Designing a nanobody against an Ltp-like lipoprotein domain

The surface this nanobody covers is made of short helices and the loops between them, with methionines and aromatic rings lying among polar glutamines and a glutamate. It belongs to a protein from Actinomycetota annotated as a putative host cell surface-exposed lipoprotein with an Ltp-like helix-turn-helix region; the sequence may be one domain of it. All structures and binding outcomes here are computed, and none comes from an experiment.

Target sequence: MKPSPSPTVKTTSVKPSVKPSPSPTVKPSVKPSVKPSPKIIVKKETLSQKNAVKAAENYIRIMPFSRDGLIKQLKYEGYSTADATYAVDKLKIDYNKQALKAAETYLDMMAFSRSGLIKQLKYEGYTTKQATYAVDKVGL

Starting nanobody sequence: QVQLVESGGGLVQAGGSLRLSCAASGSISRFRMLGWYRQAPGKQRELVAAIASGGIIDYADSVKGRFTLSRDNAKNTVYLQMNSLKPEDTAVYYCNVRRLGDYWGQGTQVTVSS

Here is the predicted structure of the unmutated complex.
């Protein structure tokens, strides 16, 4: 018969009390056990996550990326999928703007039809909405 | 980060052919765009042929039907096959690869004599 610990999701209760409850002797326990805490654990960014954020910021300064394209670029550099996804999503990038910059770059260098440029942007991982927005904005 | 070396230029008589090569020091399989530009003396650099990563190829009107862009990803090399050359094709030809940045070779001279 155990007191039901309130199962809060935390890792601090990895050991039940190291000893089974002492026998039901009358000795009062002078030291109260540390209460399990329902604390919300604020997760600190790992060094790998911080590095992934810095890398993603640097890539966006160099050129436009889709969400999936930026994740793939970070994974190519050796970041895990989890760290790459974390970093890219933390930046809250405006992918309509990214798609527009990508469309402008393509049109500065070569000719595209409307459907060709939409196809090219989707190949690079922009959604149909993002590609269509970009191509409308450049006047195709 | 990516170094490009052009070769295959030279002097050729009108109607002749040349094949330009551009060897890249890194993988070209992740390019956004790659191709060839040229600059004749006193003129602005102009597009000759380029391919986007999704497969669309653009040729300058002046070279359509005569020039063919191709690549060999295993060799990290971009090619320009130039047939039916004309004196107007005389220029320095530059390889261009756009990935994270915009990379250019130093150019190879093509001279087409009458």
């Amino acid at each position: 018969m155990k007191p039901s610990p309130s199962p809060t999701v935390k890792t601090t209760s990895v050991k039940p009390s190291v000893k089974p409850s002492p026998s039901p002797t009358v000795k009062p326990s002078v030291k109260p056990s540390v209460k399990p805490s329902p604390k919300i654990i604020v997760k600190k960014e790992t060094l790998s996550q911080k590095n992934a954020v810095k890398a993603a910021e640097n890539y966006i300064r160099i050129m436009p990326f889709s969400r999936d394209g930026l994740i793939k670029q970070l994974k190519y550099e050796g970041y895990s999928t989890a760290d790459a996804t974390y970093a890219v999503d933390k930046l809250k990038i405006d992918y309509n703007k990214q798609a527009l910059k990508a469309a402008e770059t393509y049109l500065d260098m070569m000719a595209f039809s409307r459907s060709g440029l939409i196809k090219q942007l989707k190949y690079e991982g922009y959604t149909t909405k993002q590609a269509t927005y970009a191509v409308d904005k450049v006047g195709l | 980060q990516v170094q490009l070396v052009e070769s295959g230029g030279g002097l050729v008589q009108a109607g002749g052919s040349l094949r330009l090569s551009c060897a890249a020091s890194g993988s070209i399989s992740r390019f956004r765009m790659l191709g060839w530009y040229r600059q004749a003396p006193g003129k602005q650099r102009e597009l000759v042929a380029a391919i986007a990563s999704g497969g669309i190829i653009d040729y300058a009107d002046s070279v359509k039907g005569r020039f063919t862009l191709s690549r060999d990803n295993a060799k990290n090399t971009v090619y320009l096959q130039m047939n039916s050359l004309k004196p107007e094709d005389t220029a320095v030809y530059y390889c261009n690869v756009r990935r994270l940045g915009d990379y250019w070779g130093q150019g190879t001279q093509v001279t087409v004599s009458s």

Numbering is sequential along each chain and follows no antibody scheme. Changes are always in the binder, and target residues are marked as such. Each variant is built on the baseline, the best design so far, and compared with it. The first baseline is the starting nanobody, which meets the target through its three binding loops, CDR1, CDR2 and CDR3, and through framework residues Tyr37 and Leu47.

1. Arg30Tyr and Arg32Tyr in CDR1, with Arg99Gln and Leu100His in CDR3, rank far worse than the baseline. Arg32 forms a salt bridge with target Glu124, which neutral Tyr32 cannot do as it settles near target Pro64 and Thr105. Tyr30 hydrogen-bonds to that glutamate, leaving target Gln73 and Tyr76, while His100 trades target Tyr59 and Gln73 for Ile62. Losing the charge pair may matter, but the changes cannot be separated here.

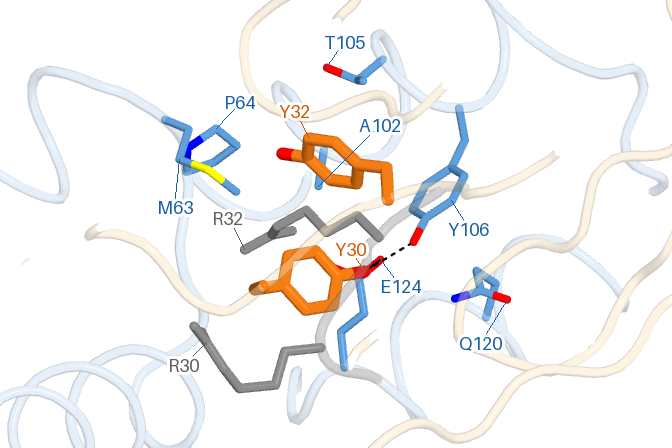
Arg32Tyr and Arg30Tyr near target Met63, Tyr106 and Glu124, with old side chains in gray, new ones in orange and target residues in blue. Each close-up shows one of several predicted models, with close polar atoms joined by dashes; some don't hold up in repeat predictions, and the text doesn't count them.

2. Ser53Thr, in CDR2, is computed to be unfavorable. Serine hydrogen-bonds to target Gln120 and rests against target Tyr123; threonine keeps only the tyrosine contact. Both have a hydroxyl, so the added methyl group probably hinders its placement. A new hydrogen bond from Arg99 to target Gln73 does not rescue the variant.

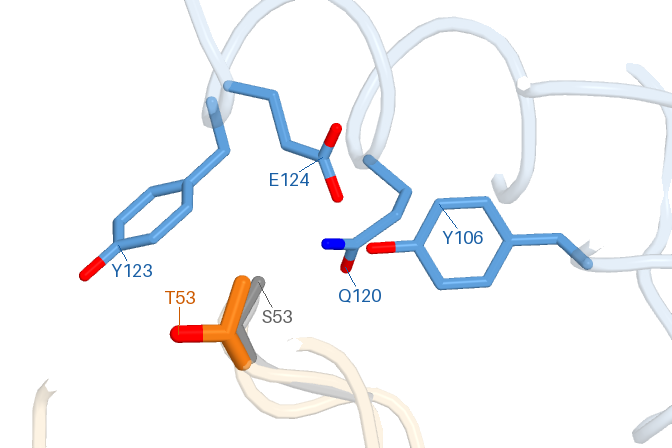
Ser53Thr beside target Gln120, Tyr123 and Glu124.

3. Ile56Thr and Ile57Thr in CDR2, together with Leu100Met in CDR3, are favored by the calculation, and this variant becomes the baseline. Leu100 contacts target Tyr59 and Gln73, whereas the longer, flexible Met100 also reaches target Ile62, Met63 and Phe65. Thr56 stays against target Phe112 and exchanges target Gly116 for Met110; position 57 remains peripheral. Fuller nonpolar burial at 100 is a plausible, though unisolated, source of the gain, which comes even though Arg32 loses its salt bridge.

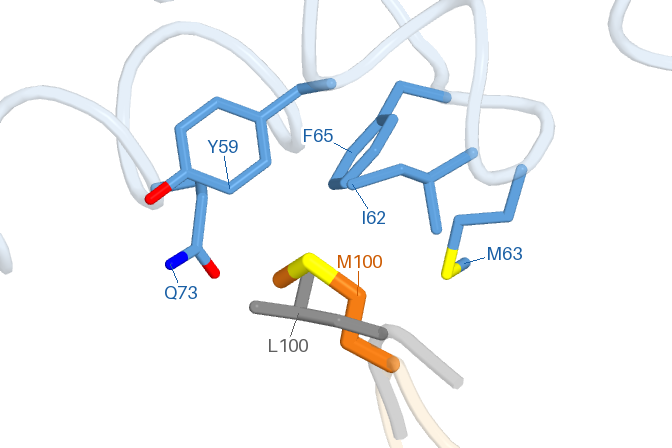
Leu100Met among target Tyr59, Ile62, Met63, Phe65 and Gln73.

4. Ile51Val, Ser53Thr and Gly55Arg, all in CDR2, are strongly disfavored by the calculation. The nanobody binds in a different orientation, with Arg55 hydrogen-bonded to the backbone of target Arg61. Val51 and Thr53 have no consistent partners, so the bond from position 53 to target Gln120 is again missing. Threonine is already suspect, but replacing a loop glycine with bulky arginine may also contribute.

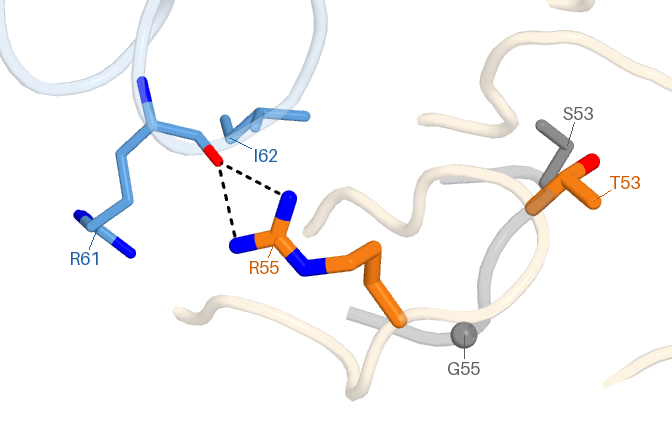
Ser53Thr and Gly55Arg with target Arg61 and Ile62, the old binder overlaid on the new pose.

5. With Met33Phe in CDR1, Ala50Val in CDR2, and Arg99Gly and Asp102Glu in CDR3, the design ranks better and is carried forward as the baseline. Met33 touches target Met109 and Met110, and the phenylalanine ring extends this to target Thr105 and Tyr106. Val50 presses against both target methionines, where alanine only grazed Met110. Positions 99 and 102 contribute little direct contact. As the binder resettles, Arg32 regains its salt bridge and hydrogen-bonds to the backbone of target Pro64. Better filling of a hydrophobic patch is a reasonable reading, although credit belongs to the whole set.

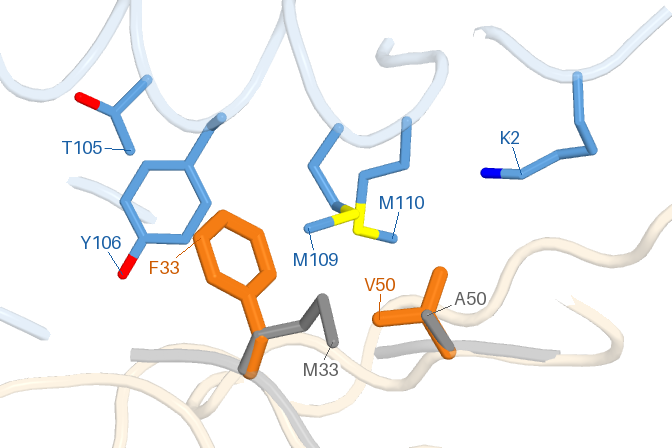
Met33Phe and Ala50Val by target Thr105, Tyr106, Met109 and Met110, the old binder overlaid on the new pose.

6. Val50Thr, Ser53Glu and Tyr59Glu in CDR2, plus Arg98Lys in CDR3, are computed to be very unfavorable. Threonine resembles valine in shape but is polar, and it largely withdraws from target Met109 and Met110. Glu53 loses the bond to target Gln120 and brings negative charge close to target Glu124, probably causing repulsion. The binder moves, and Asp58 loses its hydrogen bond to the backbone of target Ala111. Binder positions 59 and 98 make little or no contact either way.

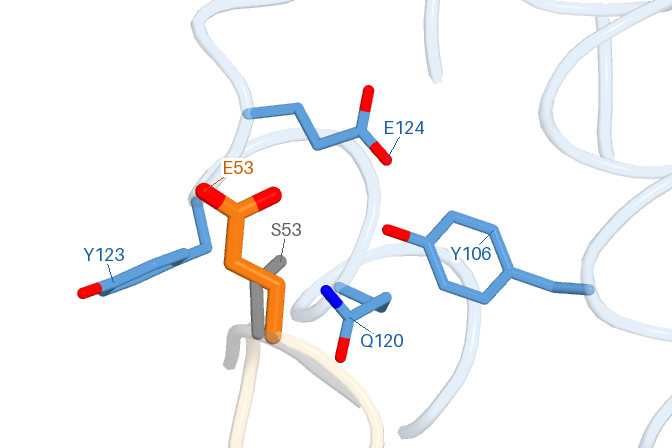
Ser53Glu next to target Gln120, Tyr123 and Glu124.

7. Arg98Ala, alone in CDR3, ranks much worse. In the baseline this arginine only brushes target Met109, yet without it the nanobody cannot be placed reliably on the target. The contacts do not explain so large an effect; Arg98 may help support the loop's shape.

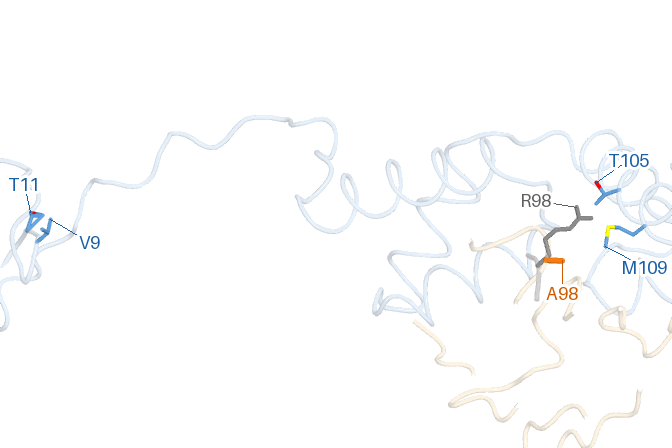
Arg98Ala with target Thr105 and Met109.

8. The calculation strongly disfavors Arg30Lys, Ser53Asn, Gly54Arg and Gly99Thr, a set spanning all three loops. The binding arrangement is too uncertain to read new contacts from. In the baseline, Ser53 and the backbone of Gly54 both hydrogen-bond to target Gln120, while positions 30 and 99 are marginal. Larger side chains may crowd that close approach of CDR2.

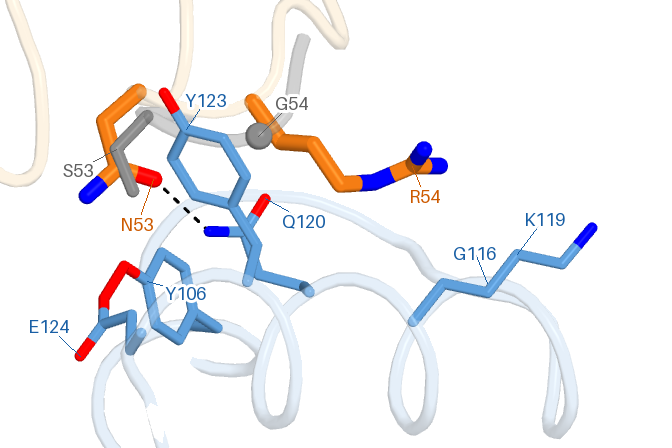
Ser53Asn and Gly54Arg near target Gly116, Lys119, Gln120 and Tyr123.

9. Arg32Tyr, this time by itself, is computed to be highly unfavorable. Arginine lies against target Met63 and Tyr106 while bonding to the target's Pro64 backbone and Glu124 carboxylate. Tyrosine keeps nonpolar contact but makes neither polar link. In the displaced complex, Arg30 takes over the salt bridge and Asp58 loses its bond to target Ala111. A positive charge supplied from elsewhere seems a poor substitute for arginine at 32.

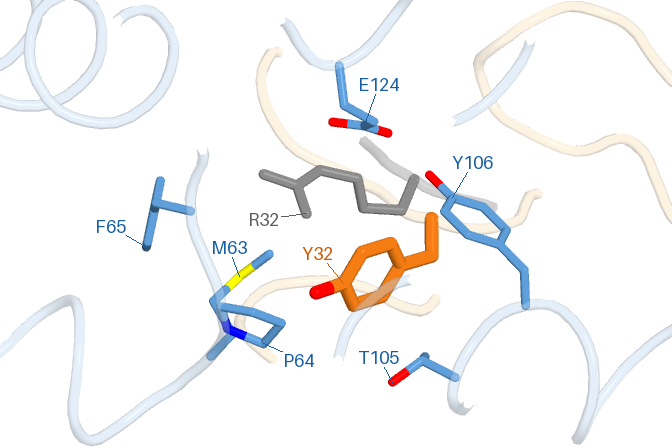
Arg32Tyr among target Met63, Pro64, Tyr106 and Glu124.

10. Arg30Tyr and Phe33Met in CDR1, combined with Gly99Asp in CDR3, rank well below the baseline. Met33 reaches the same target residues as phenylalanine, Tyr30 is peripheral, and Asp99 sets a charge against nonpolar target Met63. The binder slides, adding hydrogen bonds from its CDR1 backbone to target Gln73 and Tyr76 but parting Arg32 from target Tyr106. The contacts reveal no clear cause, and extra hydrogen bonds do not guarantee stronger predicted binding.

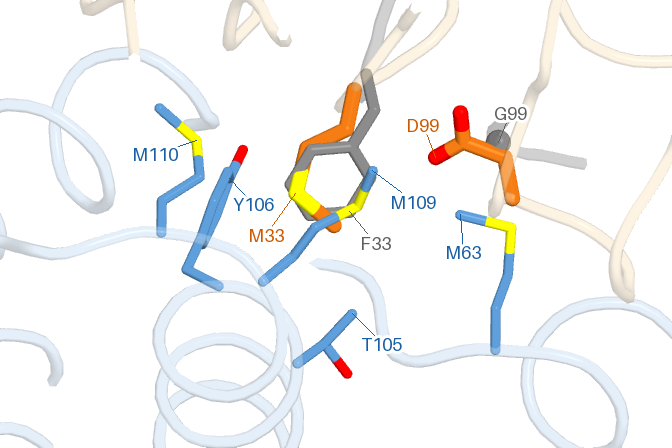
Phe33Met and Gly99Asp with target Met63, Tyr106, Met109 and Met110.

11. Arg32Trp and Phe33Gln in CDR1, with Arg98Gln and Met100Leu in CDR3, are heavily disfavored by the calculation. No dependable model of the complex emerges. Tryptophan cannot form a salt bridge with target Glu124, glutamine is polar where Phe33 covers the target methionines, and leucine has less reach than Met100. Any of these, or the loss of Arg98, could be responsible.

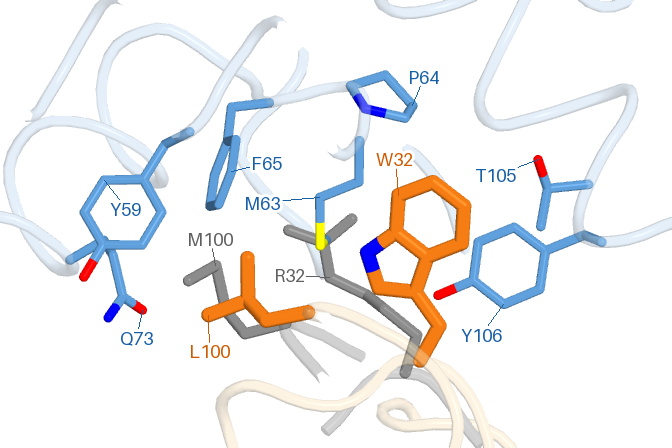
Arg32Trp and Met100Leu with target Tyr59, Met63, Pro64, Phe65 and Tyr106.

12. Ala52Met, a single change in CDR2, ranks far worse. Alanine's methyl group fits against target Tyr106 and Met110, and with methionine the placement of the nanobody becomes uncertain. The likely problem is space: even a hydrophobic site can be too tight for a larger hydrophobic residue.

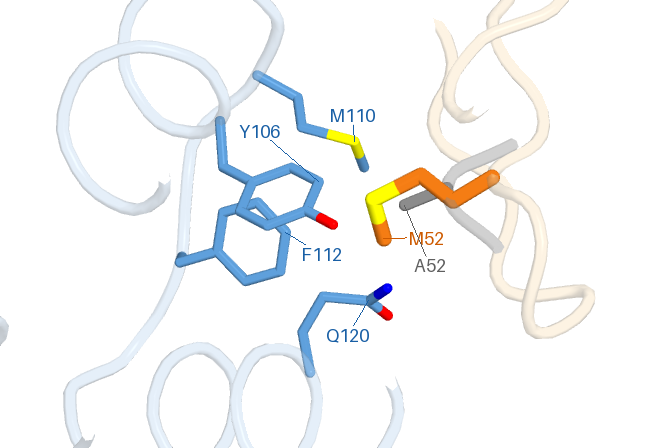
Ala52Met beside target Tyr106, Met110 and Phe112.

13. For Arg32Leu in CDR1, the computed outcome is strongly unfavorable. Leucine still touches target Met63 and Tyr106, but has no group that can bond to target Glu124 or the Pro64 backbone. The binder shifts, bringing framework Leu47 against target Met109. Together with Arg32Tyr, this suggests that nonpolar contact cannot replace arginine's charged, hydrogen-bonding tip.

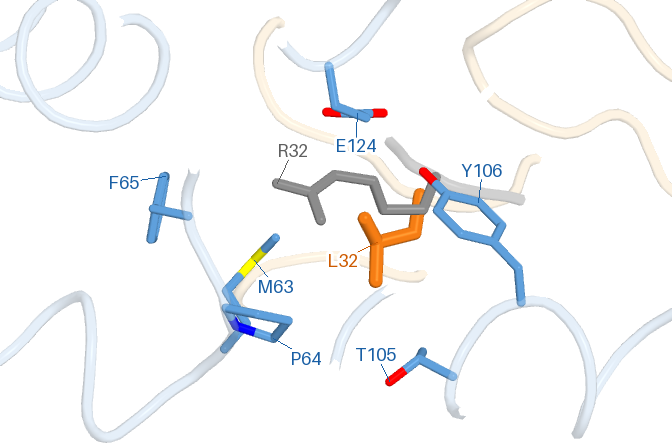
Arg32Leu near target Met63, Pro64, Tyr106 and Glu124.

14. Phe33Leu in CDR1, Ala52Pro in CDR2, and Gly101Pro and Glu102Asn in CDR3 together rank much worse. The nanobody adopts another orientation. Leu33 loses target Thr105 and Met110, and Pro52 swaps target Tyr106 for Met109. Positions 101 and 102, previously without steady partners, now meet target Gln73 and its neighbors. Proline restricts backbone geometry, so reshaped loops may underlie the rearrangement.

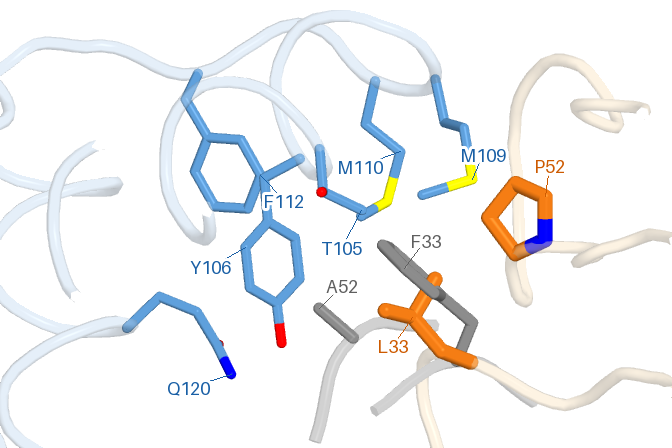
Phe33Leu and Ala52Pro with target Thr105, Tyr106, Met109 and Met110.

15. Arg30Gly and Phe33Ser in CDR1, along with Thr57Ser in CDR2, are computed to be very unfavorable. Positions 30 and 57 make only glancing contact before and after. In the shifted complex, Ser33 retains only target Met109, giving up Thr105, Tyr106 and Met110. Leaving that patch poorly filled is the likeliest cost.

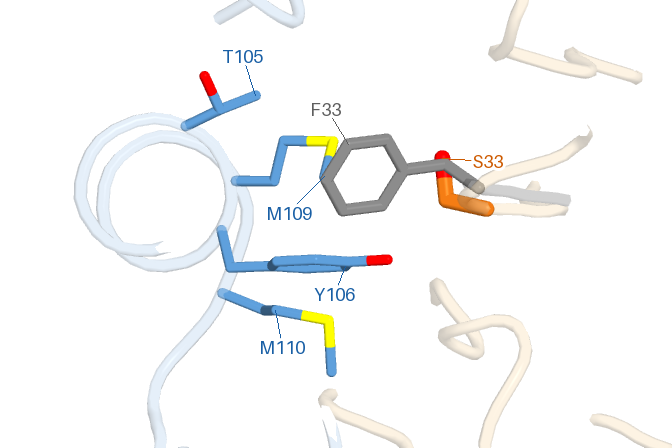
Phe33Ser facing target Thr105, Tyr106, Met109 and Met110.

16. Phe33Asp in CDR1, Thr56Met and Tyr59Phe in CDR2, and Gly99Asn in CDR3 are strongly disfavored by the calculation. The model gives no trustworthy binding mode. Aspartate in place of Phe33 would bury a charge against target Met109 and Met110, which is usually costly because it must shed water. Met56 also adds bulk near target Phe112, so the blame may be shared.

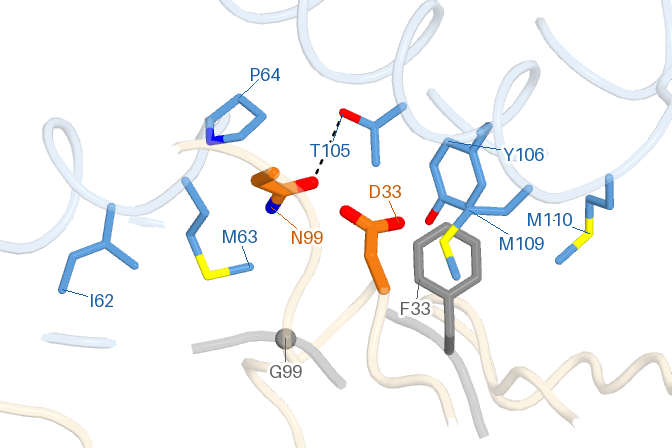
Phe33Asp and Gly99Asn with target Met63, Tyr106, Met109 and Met110.

17. Val50Glu, on its own in CDR2, ranks far below the baseline. Valine nestles against target Met109 and Met110, whereas the glutamate variant finds no well-defined position. Those methionine side chains offer a carboxylate no charge partner, which suggests that position 50 should stay nonpolar.

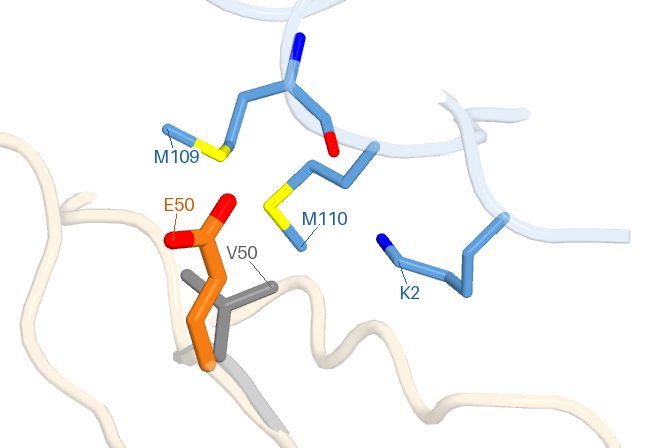
Val50Glu by target Met109 and Met110, the variant overlaid on the earlier design's pose.

18. Gly101Ala, in CDR3, is computed to be favorable and becomes the baseline. Neither residue makes lasting contact with the target, although the binder's position adjusts. The contacts leave the gain unexplained; alanine may limit the flexibility of the loop next to Met100.

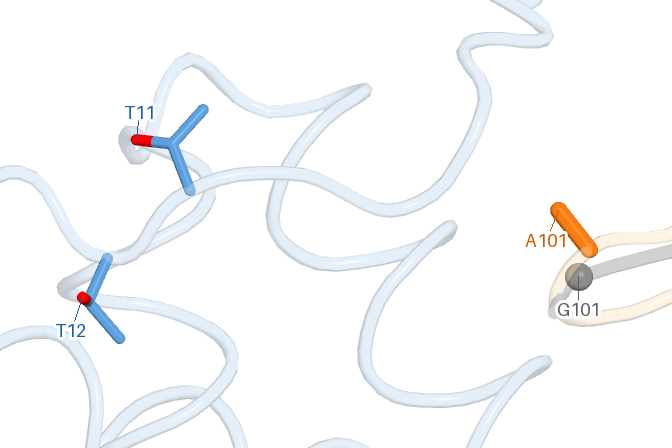
Gly101Ala with target Thr11 and Thr12.

The best design overall is variant 18, which ranks far better than the start and has a confidently predicted interface. It carries Met33Phe, Ala50Val, Ile56Thr, Ile57Thr, Arg99Gly, Leu100Met, Gly101Ala and Asp102Glu.

Final nanobody sequence: QVQLVESGGGLVQAGGSLRLSCAASGSISRFRFLGWYRQAPGKQRELVAVIASGGTTDYADSVKGRFTLSRDNAKNTVYLQMNSLKPEDTAVYYCNVRGMAEYWGQGTQVTVSS

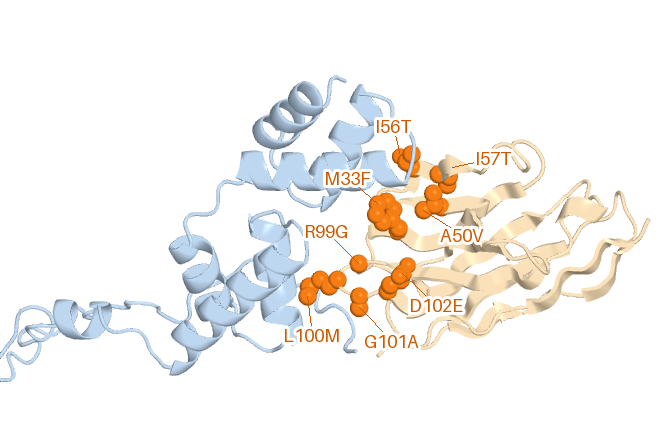
The whole final complex, with the target in pale blue, the binder in pale orange and side chains that differ from the start as orange spheres.

For this target, the predictions favor a closely fitted nonpolar center. Target Tyr106, Met109 and Met110 are best covered by an aromatic ring at binder position 33, a compact hydrophobic residue such as valine at 50, and a small alanine at 52. A flexible methionine at 100 suits the second patch, around target Tyr59, Ile62, Met63 and Phe65. The support for Phe33, Val50 and Met100 comes mostly from combined changes.

Around these patches, the predictions favor precise polar links. Arg32 pairs with target Glu124 and the Pro64 backbone. Ser53 hydrogen-bonds to target Gln120 and, in the final model, Glu124, while the Gly54 backbone also binds Gln120. Asp58 holds the backbone of target Ala111, and Thr56 rests on target Phe112. Arg98 and Ala101 are preferred despite little or no direct contact.

The calculations argue against polar or charged residues at 33 and 50, added bulk at 52 through 54, negative charge near target Glu124, and removal of the arginine at 32 or 98.